The target is the CRISPR type III-B/RAMP module-associated protein Cmr5, from Chloroflexota.

Target sequence: MQTLDQQYSATAYTQVLAIKKEKDYKKYGAMAHKLPILIHTAGLAQALEFVQSRGEPIQKRLIEHLAVTIGQGNTETLLQTVRNTSLSGYIRLTRQILAALLWYKRFAQSILDVDVTEAAGKDEVLS

Starting antibody Fv, numbered sequentially along each chain: VH: QVQLVQSGAEVKKPGASVKVSCKAFGYTFTKHAIHWVRQAPGQGLEWVGWIYPKFGVTNYAQKFQGRVTMTRDTSISTAYMELSRLRSDDTAVYYCARGSIEIGGLDIWGQGTMVTVSS VL: DIQMTQSPSSVSASVGDRVTIACRASESVYDFLNWYQQRPGKAPQLLIYAASSLQSGVPSRFSGSGSGTDFTLTINSLQPEDFATYYCQQIYVLYYTFGGGTKLEIK

All structures and binding effects here are predictions from modelled interfaces, not measurements.

## Design 1

Q: What happens when heavy-chain Gly99 to Leu, in CDR-H3, is combined with light-chain Tyr96 to Val, in CDR-L3?

A: The modelled interface improves, and this design becomes the parent. Gly99 has no stable target contact, whereas Leu grazes target Tyr13 and Leu17. Light-chain Val96 gives up the tyrosine's faint contact with target Leu17, and heavy-chain Glu102 loses its salt bridge to target Lys20. Leucine may help cover a hydrophobic patch, but neither substitution can be credited separately.

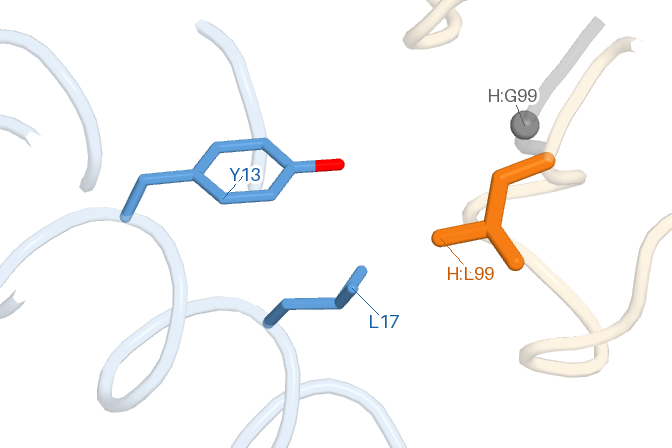
Heavy-chain Gly99 (gray) to Leu (orange), with target Tyr13 and Leu17 in blue. The close-ups each come from a single predicted structure, whose polar contacts are dashed; a bond that most other predictions lack is treated as absent in the text.

## Design 2

Q: How does CDR-H2 respond to heavy-chain Tyr52 to Phe together with Phe55 to Trp?

A: Computed binding goes down. Tyr52 lies against target Tyr13, Phe107 and Ile111 and hydrogen-bonds to Ser110. Phe, lacking the hydroxyl, only packs against that serine and loses Ile111. Trp55 keeps the contacts of Phe55 with target Trp103, Arg106 and Phe107 and trades packing on Ser110 for a hydrogen bond, while heavy-chain Lys54 loses its Ser110 contact. The new bond apparently does not compensate, though either substitution could be responsible.

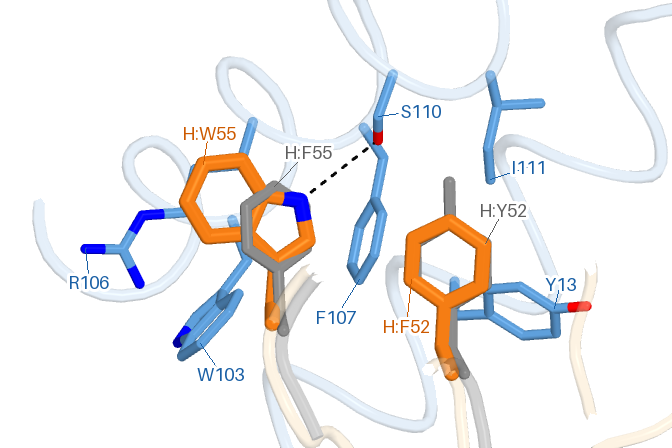
Heavy-chain Tyr52 to Phe and Phe55 to Trp, with target Tyr13, Trp103, Arg106, Phe107, Ser110 and Ile111.

## Design 3

Q: What does heavy-chain Tyr52 to His do on its own?

A: The predicted effect is strongly negative. The variant has no reliable modelled pose, so its contacts are unknown. Histidine is smaller and more polar than tyrosine, and probably cannot both cover target Tyr13, Phe107 and Ile111 and reach Ser110.

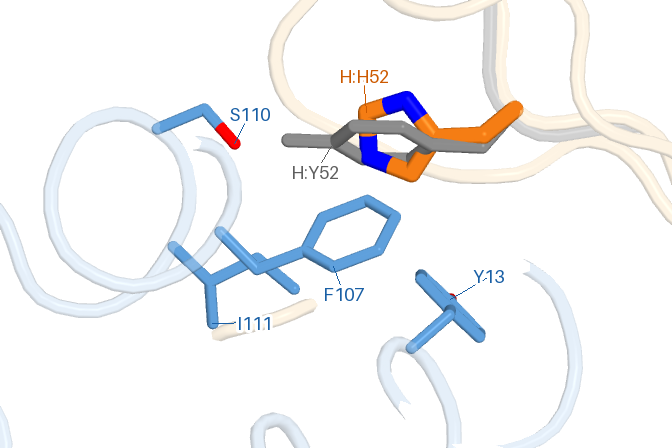
Heavy-chain Tyr52 to His, laid onto the parent's pose, with target Tyr13, Phe107, Ser110 and Ile111.

## Design 4

Q: What follows from light-chain Phe32 to Trp, in CDR-L1?

A: Computed binding is about the same, and the parent is kept. Both rings rest against target Ala18 and Lys21. The larger indole finds no additional partner, which suggests that phenylalanine already covers the available surface.

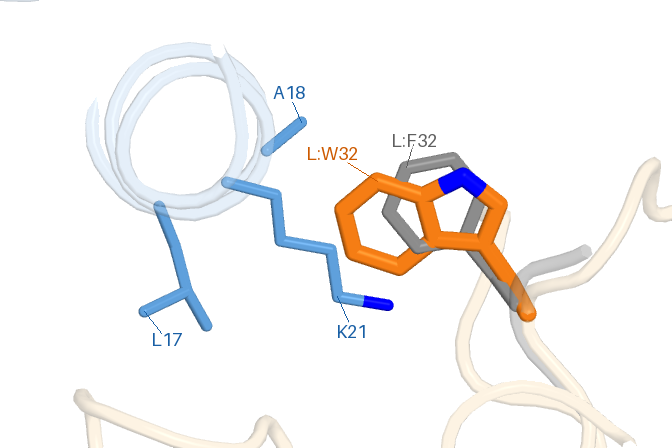
Light-chain Phe32 to Trp, with target Leu17, Ala18 and Lys21.

## Design 5

Q: How does heavy-chain Val57 to Ile, in CDR-H2, fare alongside light-chain Tyr92 to Gln, in CDR-L3?

A: The modelled interface deteriorates sharply. In the parent, Val57 packs against target Ser9 and Trp103, and Tyr92 just brushes target Thr14. The variant cannot be placed with confidence. Isoleucine might crowd a snug site, or losing the aromatic ring might unsettle CDR-L3, but the two effects cannot be separated.

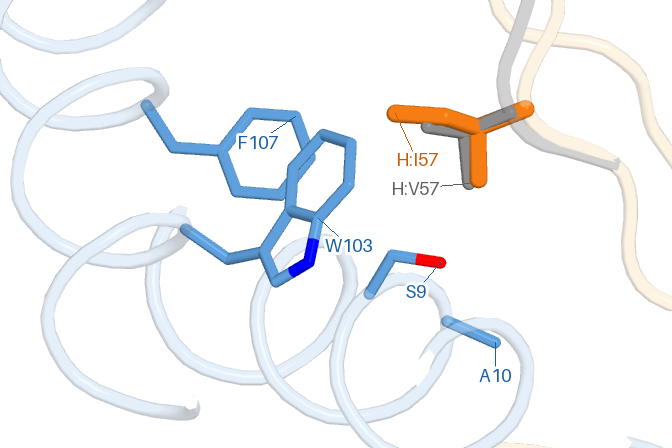
Heavy-chain Val57 to Ile, with target Ser9, Ala10, Trp103 and Phe107.

## Design 6

Q: What is the effect of heavy-chain Phe55 to His?

A: Computed binding goes down steeply, and no dependable pose emerges. The parent's Phe55 sits against target Trp103, Arg106, Phe107 and Ser110, along one face of a helix. A smaller, more polar ring is probably a poor match for this partly aromatic surface, and costs more to remove from water.

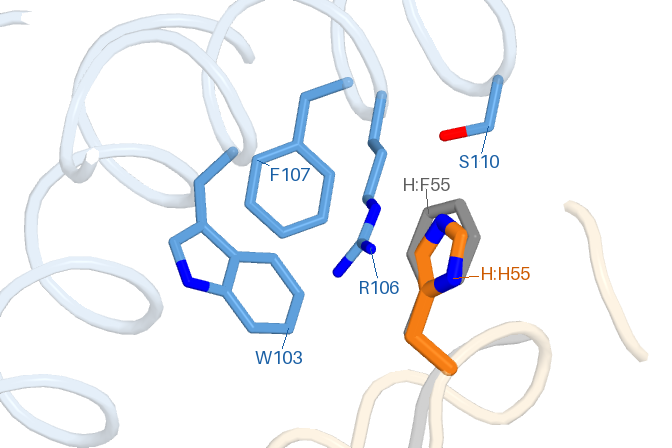
Heavy-chain Phe55 to His, with target Trp103, Arg106, Phe107 and Ser110.

## Design 7

Q: Heavy-chain Tyr52 to Arg puts a charge in CDR-H2. What is the result?

A: The predicted effect is large and negative, with the binding geometry left uncertain. Arginine can donate hydrogen bonds, but it would bring a flexible, charged side chain to the spot where tyrosine meets target Tyr13, Phe107 and Ile111. Taken with the histidine result, this suggests a preference for a large, neutral aromatic group.

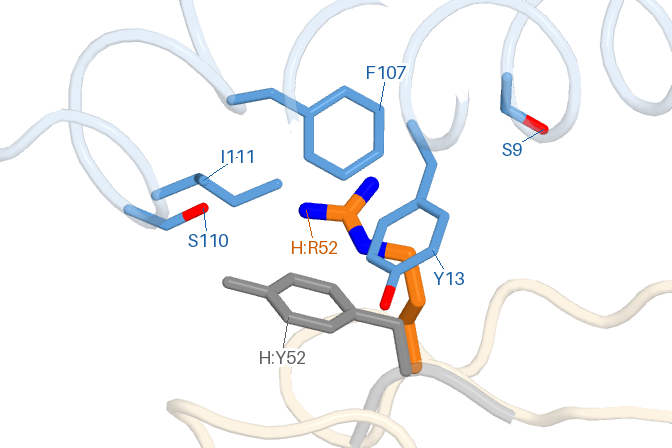
Heavy-chain Tyr52 to Arg, laid onto the parent's pose, with target Ser9, Tyr13, Phe107, Ser110 and Ile111.

## Design 8

Q: What comes of heavy-chain Leu99 to Ile, an exchange of isomers in CDR-H3?

A: The modelled interface deteriorates greatly, and the variant has no trustworthy pose. Leu99 touches target Tyr13 and Leu17 only lightly, so its contacts do not explain so large a loss. One possibility is that isoleucine, which branches next to the backbone, alters the shape of the loop.

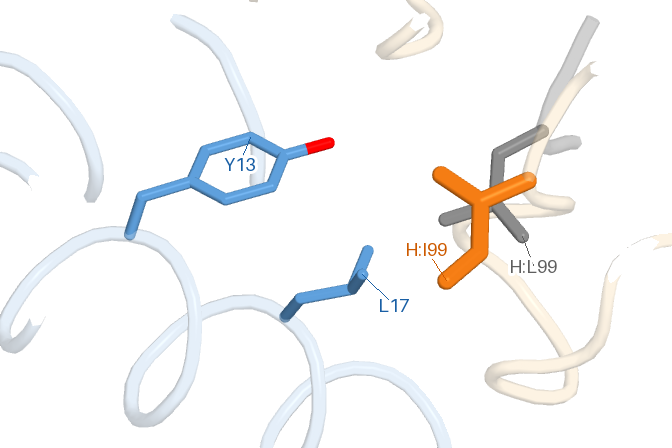
Heavy-chain Leu99 to Ile, with target Tyr13 and Leu17.

## Design 9

Q: How does light-chain Asp31 to Glu, in CDR-L1, compare with the parent?

A: The predicted effect is roughly neutral, so Asp stays. It forms a salt bridge with target Lys21, whereas the longer Glu holds no lasting contact. Meanwhile, heavy-chain Ile103 gains a backbone hydrogen bond to the same lysine. The changes may offset each other, or the salt bridge may contribute little.

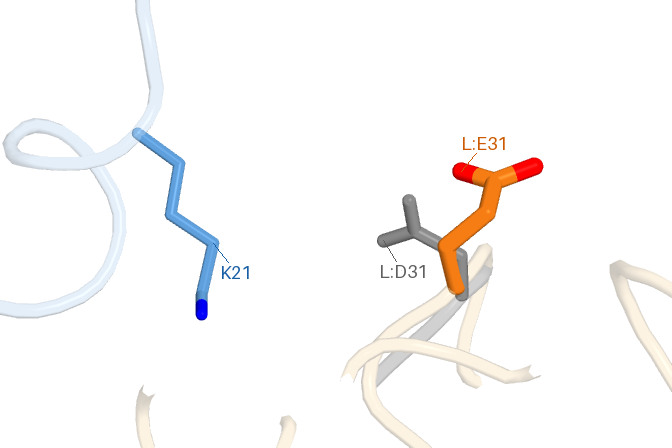
Light-chain Asp31 to Glu, with target Lys21.

## Design 10

Q: What happens with heavy-chain Ile101 to Leu, in CDR-H3?

A: Computed binding goes down by a wide margin. Ile101 packs against target Leu17 in the parent, while Leu meets target Ile111 instead. The two side chains are alike in size and hydrophobicity, so the loss probably reflects shape, with the shifted branch leaving target Leu17 less well covered.

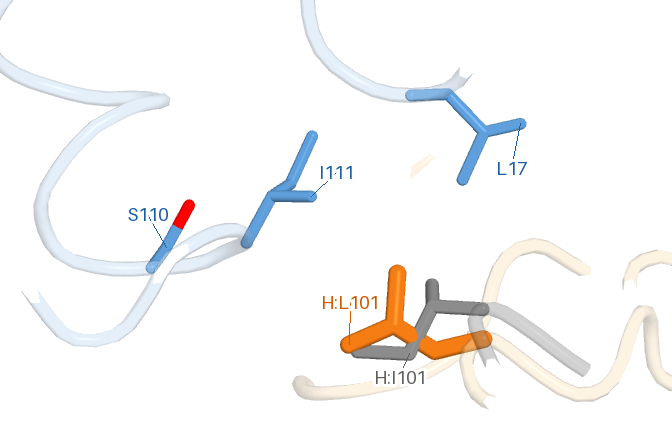
Heavy-chain Ile101 to Leu, with target Leu17, Ser110 and Ile111.

## Design 11

Q: Heavy-chain Val57 to Thr replaces a methyl group with a hydroxyl. How does the design fare?

A: The modelled interface deteriorates severely. Both residues touch target Ser9, but Thr contacts target Phe107 in place of Trp103. As the shape hardly changes, the likely costs are the lost tryptophan contact and a polar group pressed against aromatic side chains.

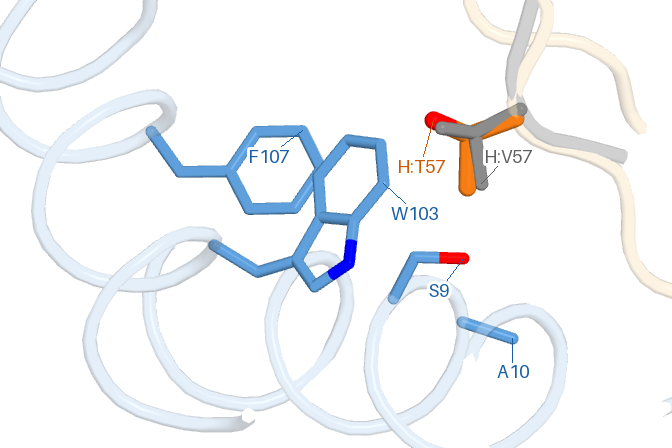
Heavy-chain Val57 to Thr, with target Ser9, Ala10, Trp103 and Phe107.

## Design 12

Q: What results from pairing heavy-chain Val57 to Ser with heavy-chain Leu99 to Met?

A: The predicted effect is heavily negative, and the complex is too uncertain to assign contacts. Small, polar serine is unlikely to reproduce valine's packing against target Ser9 and Trp103, in keeping with the threonine result. Flexible methionine may also fit differently from leucine near target Tyr13 and Leu17, so the share of each substitution is unknown.

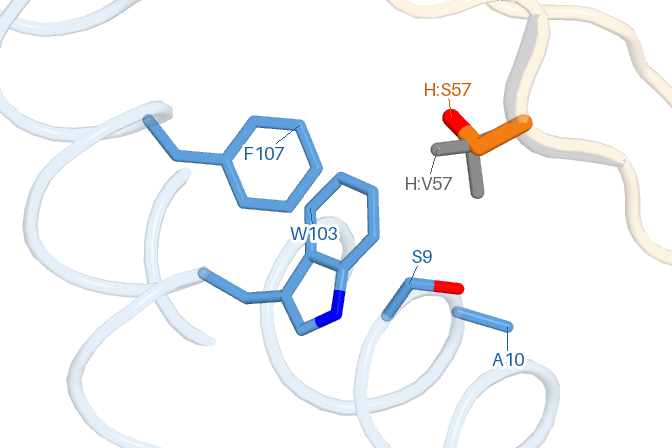
Heavy-chain Val57 to Ser, laid onto the parent's pose, with target Ser9, Ala10, Trp103 and Phe107.

## Design 13

Q: What does heavy-chain Thr58 to Ile do in CDR-H2?

A: Computed binding goes up, making this design the new parent. Thr58 only skims target Ala10, while Ile keeps that contact and also brushes target Gln2 and Gln6. It retains threonine's branching and adds nonpolar surface, which may extend the edge of the interface, although such faint contacts are only a partial explanation.

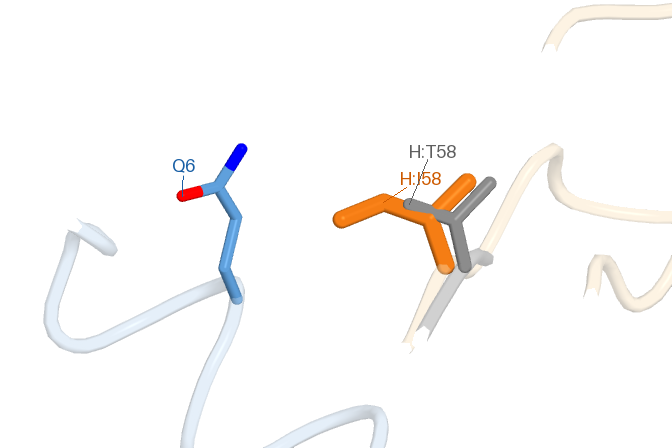
Heavy-chain Thr58 to Ile, with target Gln6.

## Design 14

Q: What is the outcome of light-chain Tyr95 to Asn, in CDR-L3?

A: Computed binding holds about level, and the parent is retained. Tyr95 makes a glancing contact with target Gln2, in a loop at the N-terminus, and Asn has no steady partner. Heavy-chain Asn59 also stops packing against target Ala10. Neither contact appears to count for much here.

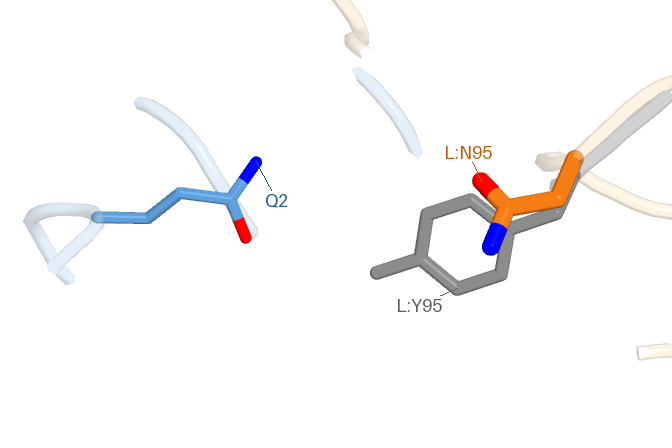
Light-chain Tyr95 to Asn, with target Gln2.

## Design 15

Q: How does CDR-H3 respond to heavy-chain Gly104 to Gln?

A: The predicted effect is positive, and the substitution is kept. Glycine makes no consistent target contact, but Gln hydrogen-bonds to the backbone of target Leu17 and packs against Leu17 and Lys21. Heavy-chain Ile101 also gains a contact with target Lys20. Glutamine seems to suit the site because its methylene groups can lie along the helix while its amide reaches the backbone.

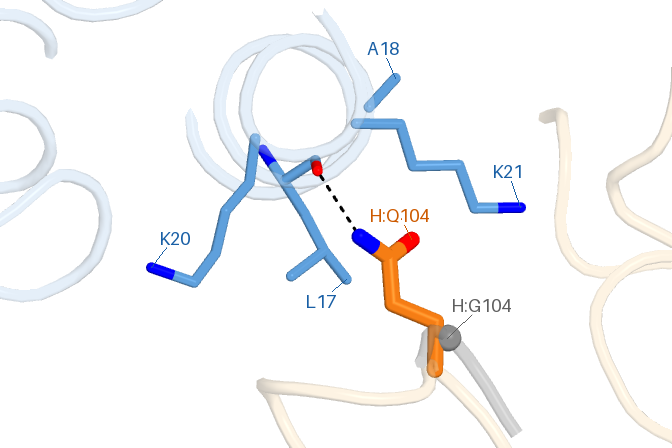
Heavy-chain Gly104 to Gln, with target Leu17, Ala18, Lys20 and Lys21.

## The resulting design

Design 15 is the best overall, with a confidently modelled interface and computed binding far above that of the start. It carries heavy-chain Thr58 to Ile, Gly99 to Leu and Gly104 to Gln, plus light-chain Tyr96 to Val.

Final sequence: VH: QVQLVQSGAEVKKPGASVKVSCKAFGYTFTKHAIHWVRQAPGQGLEWVGWIYPKFGVINYAQKFQGRVTMTRDTSISTAYMELSRLRSDDTAVYYCARLSIEIQGLDIWGQGTMVTVSS VL: DIQMTQSPSSVSASVGDRVTIACRASESVYDFLNWYQQRPGKAPQLLIYAASSLQSGVPSRFSGSGSGTDFTLTINSLQPEDFATYYCQQIYVLYVTFGGGTKLEIK

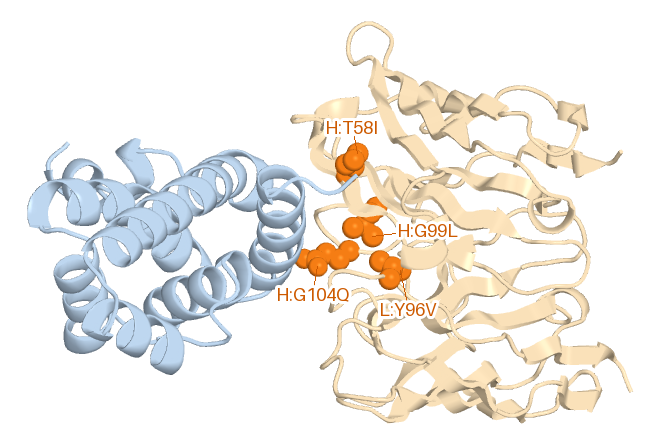
The whole final complex, with the target in pale blue, the binder in pale orange and side chains that differ from the start as orange spheres.

The predictions favor a binder whose CDR-H2 covers the helical surface around target Tyr13, Trp103, Phe107 and Ser110. On the heavy chain, that means an aromatic ring with a hydroxyl at 52, a nonpolar ring at 55 and a compact, nonpolar valine at 57. Heavy-chain Trp50 and Asn59 and light-chain Leu94 pack against target Ala10, and hydrophobic heavy-chain Ile58 reaches target Gln6.

Around target Leu17, Lys20 and Lys21, they favor heavy-chain Leu99 and Ile101, each with its particular branching, and Gln104, which both packs and hydrogen-bonds. The light chain is more tolerant, accepting Asp or Glu at 31, Phe or Trp at 32 and Tyr or Asn at 95. The substitutions to avoid are more polar or charged residues at heavy-chain 52, 55 and 57, and exchanges between leucine and isoleucine at heavy-chain 99 and 101.